# Recognition of an Endozoicomonas helicase by a nanobody

The target is a helicase from Endozoicomonas, possibly a single domain of it: MKFRMLLWILGQMMKRASKKSAAFQKTLKDQNLTFQLSSKDGVARHFVVKDEKVYPKSGTTSEPTFELSFSSAKKGFEILTAKKSQVAFMKGVQEKDIIASGDLSKIMWFQSMTAAMKR

The starting nanobody, numbered sequentially like the target: QVQLQESGGGLVQAGGSLRLSCKASGITFKNYITTWYRQAPGKERELVALIFVTGNPDTVDSVKGRFTISRDNVQNTVYLEMNNLKPEDTAVYYCNAWPFTSRDGYWGQGTQVTVSS

In silico complex, binder last:
């Protein structure tokens, strides 16, 4: 429940930031990609980024540009809401609580985009 | 022929300071996630500090306020400034550079830090 709600909230925050935040808008410039956030226990959303906008979508897509797959919804929530987000992310990857796949150069873009959203 | 070489370790009294260096050849640090890990005898290797390609430096809570990671892109060197050292900081410290892929990153050989009480 919490992780599903969090992913929906993140989508709404990205849509709002794309209209209201210059820092966030800058991270969207020249980006055309789809990213997916999911958990092994069945929670998923994907996000289409194009034309300097974000379109959140429910469920999975077959060929995302990159995906972050969490070992469980509980772990996904804990990692995405951690105060030290970069540390929590790296620990999650090291402990296999996050499996990252796809175009990894865009995963670094994702970090920059989320940092701009949280200013 | 990628090589990461740590230096600056040694024996220091509790409360003291050390600066660790990690110099790279064969890669450019600015294009990698760079981290310091440490491994105490009988324990698993643990994350200490990191800096992402475009992100701010950060540390784990246990060393917050005492350790600082930085990167000098001109010298292609990453540093770990360690202040107010405690005996529990005793470990081999490793530098790592990782391109955030499924491939393993690059590791240094490690440098010993020993903090006496």
């Amino acid at each position: 429940m919490k992780f599903r709600m969090l992913l929906w909230i993140l989508g709404q925050m990205m849509k709002r930031a794309s209209k209201k935040s210059a820092a966030f808008q800058k991270t969207l410039k020249d980006q055309n990609l789809t990213f997916q956030l999911s958990s092994k226990d069945g929670v998923a959303r994907h996000f289409v980024v194009k034309d300097e906008k974000v379109y959140p979508k429910s469920g999975t897509t077959s060929e995302p540009t990159f995906e972050l797959s969490f070992s469980s919804a509980k772990k996904g929530f804990e990692i995405l809401t951690a105060k030290k987000s970069q540390v929590a992310f790296m620990k999650g990857v090291q402990e296999k609580d996050i499996i990252a796949s796809g175009d990894l150069s865009k995963i670094m873009w994702f970090q920059s985009m989320t940092a701009a959203m949280k200013r | 022929q990628v090589q990461l070489q740590e230096s600056g370790g040694g024996l220091v009294q509790a409360g003291g300071s050390l600066r660790l260096s990690c110099k790279a050849s064969g890669i450019t640090f600015k294009n990698y996630i760079t981290t310091w890990y440490r491994q105490a005898p009988g324990k698993e290797r643990e994350l200490v500090a990191l800096i992402f390609v475009t992100g701010n430096p950060d540390t784990v809570d246990s060393v917050k306020g005492r350790f600082t990671i930085s990167r000098d892109n001109v010298q292609n060197t990453v540093y770990l400034e360690m202040n107010n050292l405690k005996p529990e900081d005793t470990a081999v410290y490793y530098c790592n550079a990782w391109p955030f892929t499924s491939r393993d990153g690059y590791w240094g050989q490690g440098t010993q830090v020993t903090v006496s009480s």

All structures and effects described here are unverified computational predictions, not measurements.

## The CDR loops and the target helices

One would expect the design with F52Y, N56T and F100I to bind far more weakly than the starting nanobody, which remains the baseline. In the baseline, F52 of CDR2 packs against target Q86, F89, M90, M108 and Q111, nearby N56 grazes Q86, and F100 of CDR3 covers target L104 and M108. The variant cannot be placed reliably. A hydroxyl in a largely nonpolar site, or the loss of a broad ring, could be responsible.

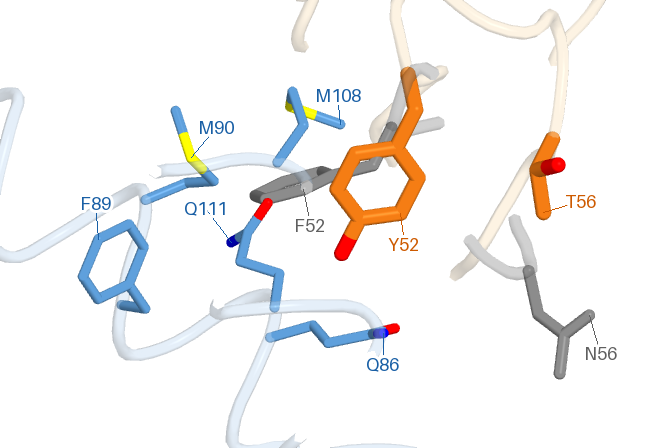
F52Y and N56T beside target Q86, F89, M90, M108 and Q111, with old side chains gray, new ones orange and target residues blue. In every panel, a dashed line is a polar contact in that particular model; the discussion ignores those that don't recur across predictions.

Predicted binding strength for the design with I33V, F52W and V53P is higher than for the baseline, and all three mutations are kept. W52 retains most of the phenylalanine's packing, reaches target I107 and forms a hydrogen bond to Q86. An indole plausibly suits this site because it combines a wide nonpolar face with a hydrogen-bond donor. In CDR1, V33 keeps target M90 but releases M108, against which P53 rests as the valine did.

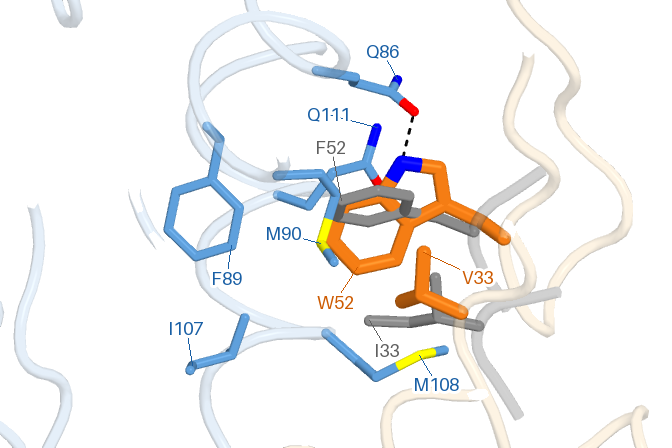
F52W and I33V with target Q86, F89, M90, I107, M108 and Q111.

It seems that V33L, T59I and W98F, placed in the baseline, are highly unfavorable to predicted binding, and they are dropped. No dependable complex emerges. Beforehand, V33 touches target M90, T59 of CDR2 makes a backbone hydrogen bond to target K84, and W98 of CDR3 lies on target F89, M90 and V93. Reshaping both side chains that meet M90 may spoil the fit.

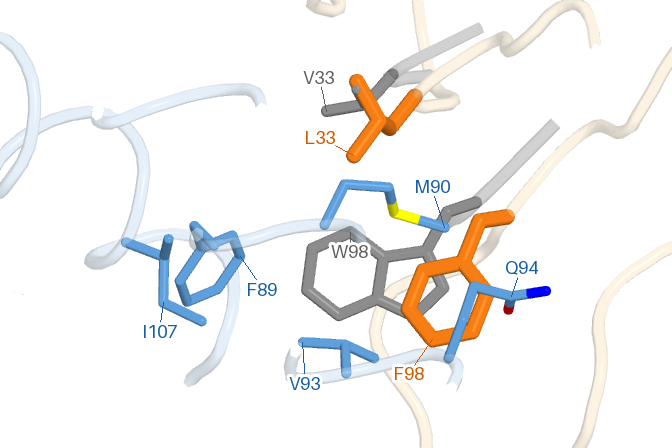
W98F and V33L with target F89, M90, V93, Q94 and I107.

## The polar rim at target Q86 and Q94

Taken together, N56S, P57T and G105S appear to favor binding in the model, and this design becomes the baseline. In CDR2, N56 only brushes target Q86 and Q111, whereas the shorter S56 forms a hydrogen bond to Q86. T57 and the binder's S105, in CDR3, make light new contacts with target Q86 and Q94 respectively, and framework W107 now packs on Q94. Small hydroxyl side chains seem suited to these glutamines.

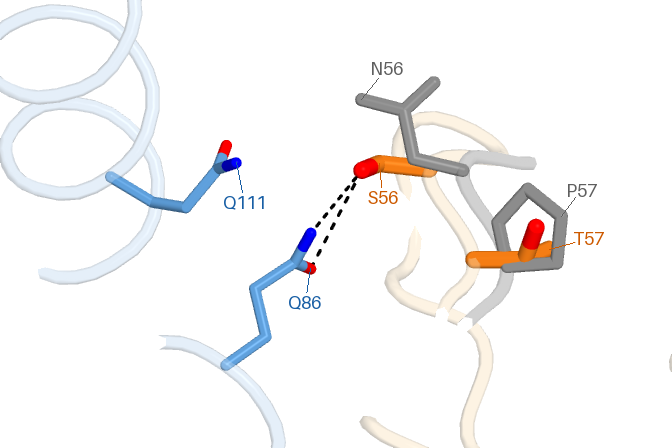
N56S and P57T near target Q86 and Q111.

With Y32V and W98R, predicted binding rises, and both mutations carry forward. R98 gives up the tryptophan's packing on target F89 and M90, keeps V93 and adds a hydrogen bond to Q94. Arginine can lay its aliphatic stem on a nonpolar surface while its tip reaches a polar partner. In CDR1, V32 just touches target M108, where the tyrosine had no stable contact. Binder W52 and F100 also gain target M90, and V33 regains M108, so repacking may contribute.

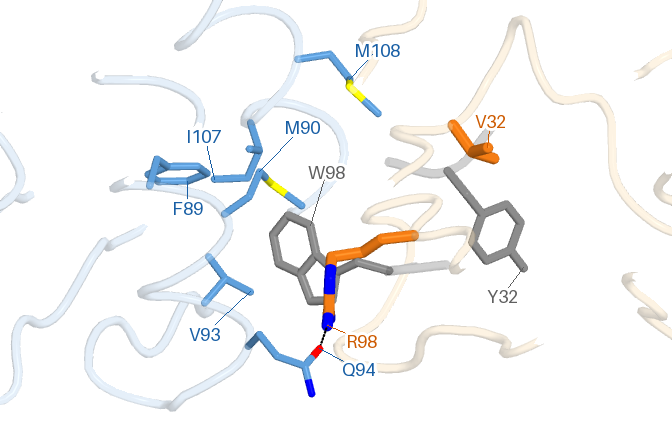
W98R and Y32V with target F89, M90, V93, Q94, I107 and M108.

## The hydrophobic patch around target M90 and M108

One would expect the L50T, W52D and P53G design to bind far more weakly than the baseline, and it is discarded. These CDR2 positions normally cover much of the patch: L50 meets target Q86, V87 and M90, W52 spans F89, M90 and M108, and P53 adjoins M108. The variant finds no convincing binding mode, probably because nonpolar surface is stripped away and a charge is placed against hydrophobic residues.

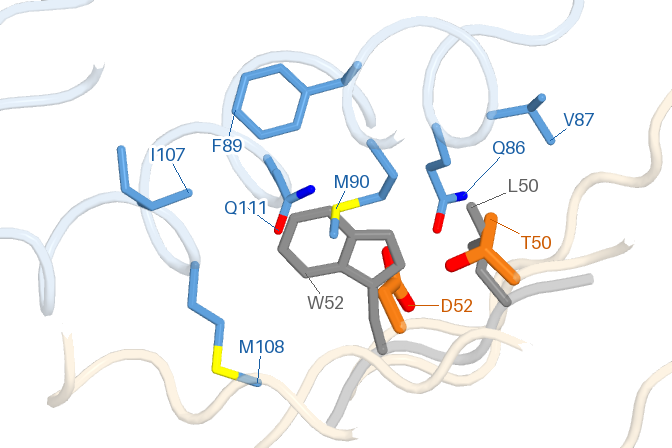
W52D and L50T with target Q86, V87, F89, M90, I107, M108 and Q111.

Predicted binding strength for the V32L, S56N and R98Y design is far lower, so the baseline stands. Y98 packs on target M90 and V93 but lacks the arginine's hydrogen bond to Q94. N56 loses the bond to target Q86, and L32 drifts off M108. The backbone hydrogen bond between binder F100 and target S105 also disappears. The aromatic packing apparently does not repay these losses.

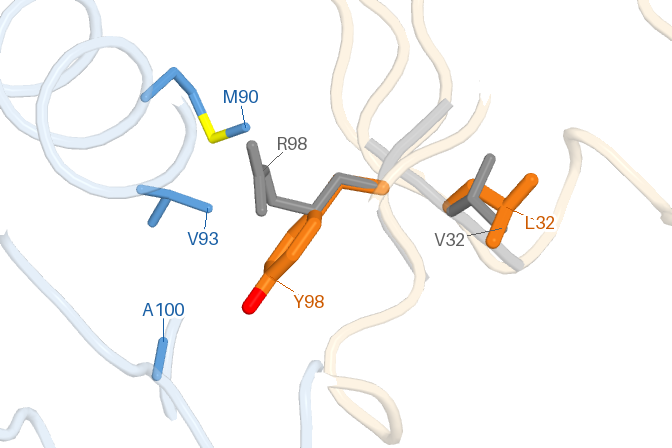
R98Y and V32L with target M90, V93 and A100, the old binder laid onto the new pose.

It seems that L50E, F100I and S102N are strongly unfavorable to predicted binding, and none is retained. The model cannot settle on a complex. L50E brings a carboxylate beside target V87 and M90, while F100I removes a ring that packs on target M90, I107 and M108. Either could be costly. S102, also in CDR3, has only a glancing contact with target L104 to lose.

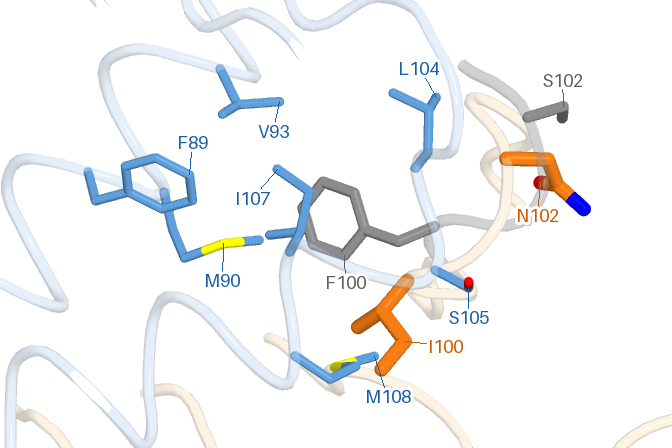
F100I and S102N with target F89, M90, V93, L104, I107 and M108, the variant laid onto the baseline pose.

Taken together, K30R, R98Y and S102T appear to disfavor binding heavily in the model, leaving the baseline unchanged. Position 30 in CDR1 stays clear of the target, and T102 slips away from target L104. Y98 again trades the hydrogen bond to target Q94 for packing on M90, and F100 again loses its backbone bond to target S105. The binder's own S105 now bonds to Q94, apparently without compensating. The repetition implicates R98Y, although it is never tested alone.

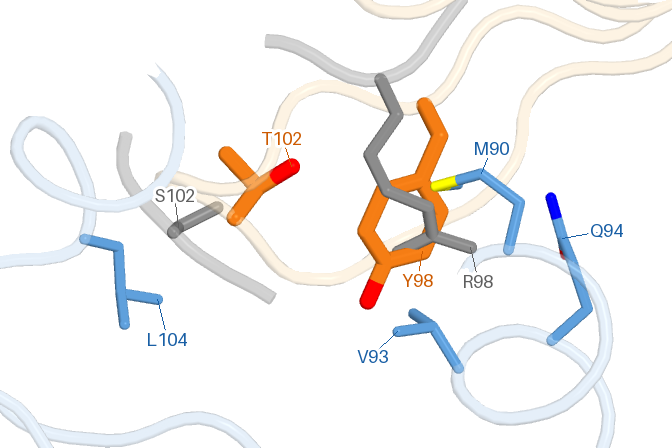
R98Y and S102T with target M90, V93, Q94 and L104.

With T35S and S102G, predicted binding drops sharply, and both are set aside. In CDR1, losing the threonine methyl ends a faint contact with target M90, and binder L47 and W52 leave M90 too. G102 skims target L104 much as the serine did. Looser packing or a more flexible CDR3 may matter, but these modest contact changes do not fully explain the drop.

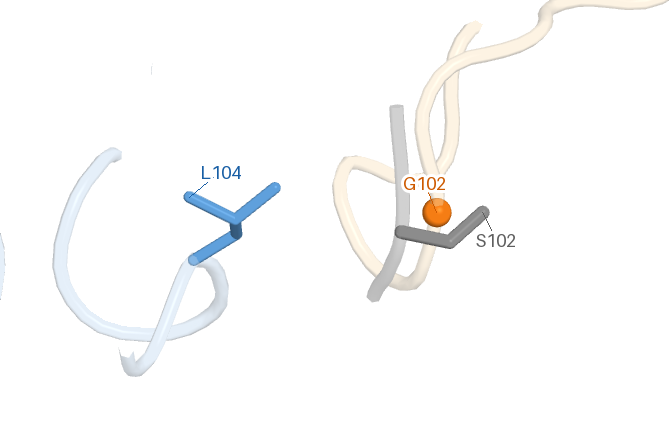
S102G beside target L104.

## CDR2 and the helix end at target K84 to V87

One would expect the design with L50V and D58E to bind more tightly, and it becomes the baseline. D58 forms a salt bridge with target K84. The longer E58 gives this up and instead hydrogen-bonds to the backbone of target S85, Q86 and V87. These residues begin a helix, where unpaired amide groups welcome a carboxylate, so the glutamate probably acts as a cap. V50 keeps only target Q86, while binder T35 and R98 pick up packing on M90.

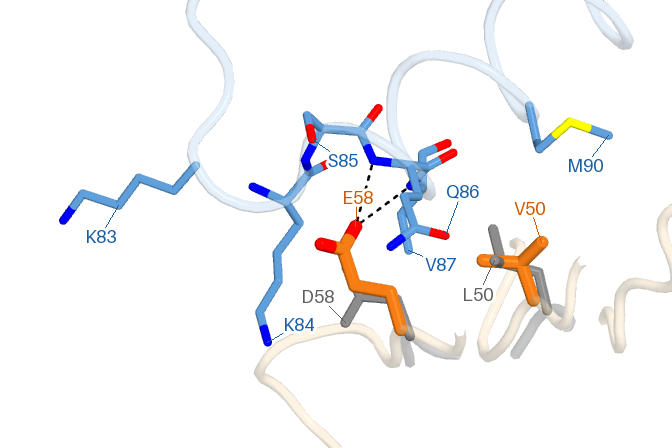
D58E and L50V with target K83, K84, S85, Q86, V87 and M90.

Predicted binding strength for the V50Y and R103M design is far below the baseline's, and it is rejected. It yields no trustworthy arrangement with the target. A tyrosine may be too bulky for the place beside target Q86 that valine or leucine can occupy. In CDR3, a methionine side chain cannot reproduce the arginine's hydrogen bond to the backbone of target A100.

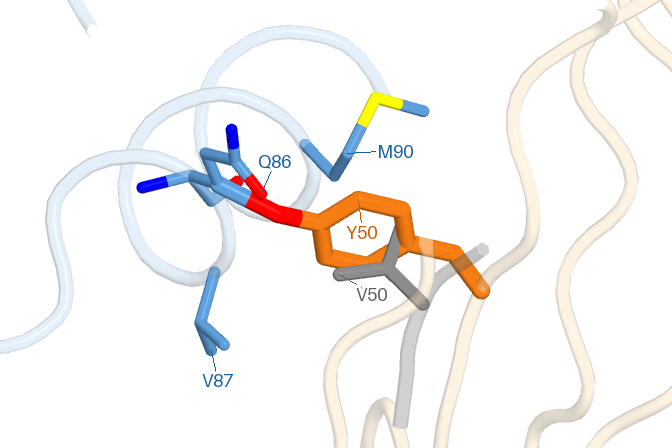
V50Y with target Q86, V87 and M90.

It seems that V33I, T57I and T59V are very unfavorable to predicted binding, so the baseline is kept. I33 holds target M90 but loses M108, and I57 grazes Q86 as before. V59 lacks the threonine's backbone hydrogen bond to target K84. Binder W52 and R98 leave target M90, and framework K64 approaches target K84, bringing like charges together. The added nonpolar character seems to unsettle the fit.

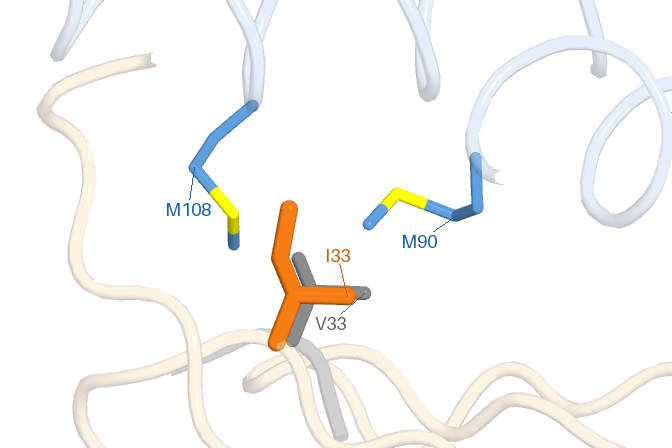
V33I with target M90 and M108.

Taken together, P53L, E58M and S102V appear to disfavor binding severely in the model, and they are not adopted. No credible docking results. Methionine has the reach of glutamate but no carboxylate for the backbone of target S85 to V87, a likely cause. The changes beside target M108, at position 53, and target L104, at position 102, may also contribute.

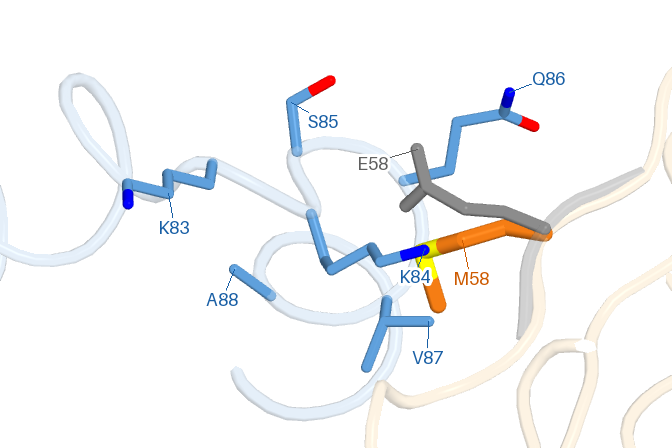
E58M with target K83 to A88, the variant laid onto the baseline pose.

With E58D, R98I and R103K, predicted binding falls steeply, and the baseline stays. D58 recovers the salt bridge to target K84 and bonds to the backbone of Q86 and V87, but misses S85, while framework D61 loses its own bridge to K84. I98 only brushes target M90 and M108, abandoning V93 and Q94. K103 preserves the bond to target A100, so the loss more likely comes from the other positions.

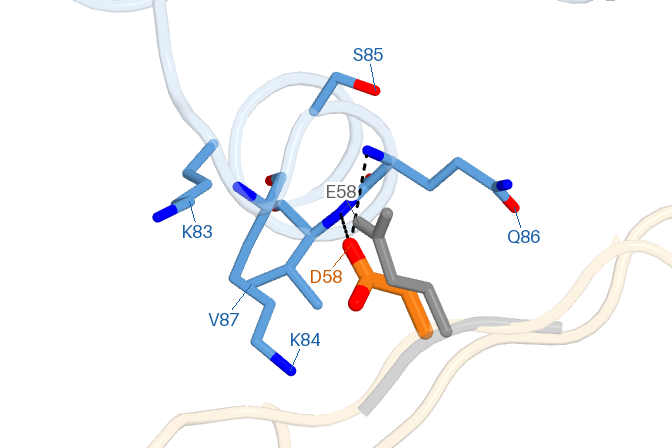
E58D with target K83, K84, S85, Q86 and V87.

One would expect the T35M, S56P and E58L design to bind far more weakly than the baseline, and it is not kept. Its position on the target is unresolved. Proline removes the hydroxyl available to target Q86, leucine cannot cap the helix, and methionine may crowd target M90 where threonine fits.

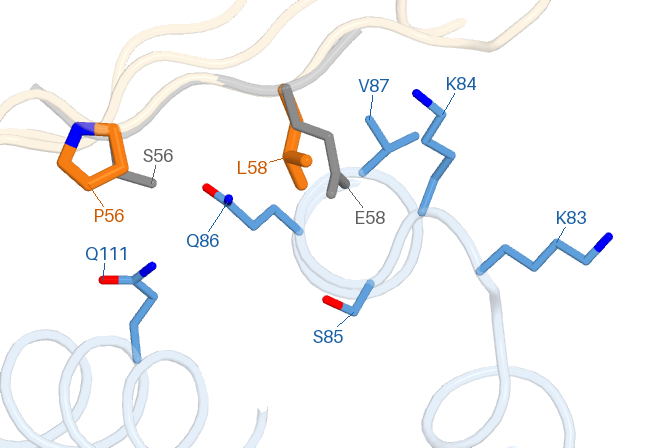
E58L and S56P with target K83 to V87 and Q111, the variant laid onto the baseline pose.

## What the target asks of a binder

The best design combines Y32V, I33V, L50V, F52W, V53P, N56S, P57T, D58E, W98R and G105S. It is predicted to bind far better than the starting nanobody, with a confidently modelled interface.

Its sequence is: QVQLQESGGGLVQAGGSLRLSCKASGITFKNVVTTWYRQAPGKERELVAVIWPTGSTETVDSVKGRFTISRDNVQNTVYLEMNNLKPEDTAVYYCNARPFTSRDSYWGQGTQVTVSS

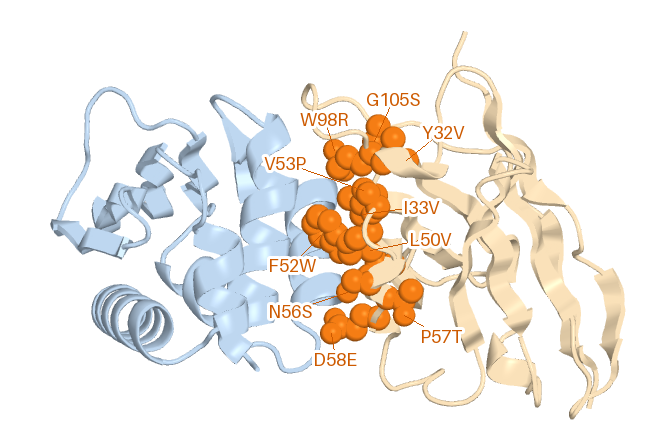
The final complex, with the target pale blue, the binder pale orange and side chains that differ from the start as orange spheres.

Because mutations always come in groups, individual preferences are inferences. The predictions favor large aromatic side chains, W52 and F100, over the target's hydrophobic patch of F89, M90, I107 and M108. Compact binder residues, V33, T35, V50 and P53, fill in around them, and framework L47 covers target V87, M90 and K91.

Around this core, the predictions favor polar groups of the right reach. E58 caps the target helix at S85 to V87, S56 bonds to target Q86, and T59 and D61 engage target K84. R98 crosses target V93 to reach Q94, and a long, basic side chain at 103 meets the backbone of target A100.

They disfavor acidic residues at binder positions 50 and 52, a bulky ring at 50, isoleucine at 100, and nonpolar replacements at 58 and 59. They also disfavor giving up arginine at 98. The favored binder has a close-fitting hydrophobic center ringed by well-placed hydrogen bonds, several of them to the target's backbone.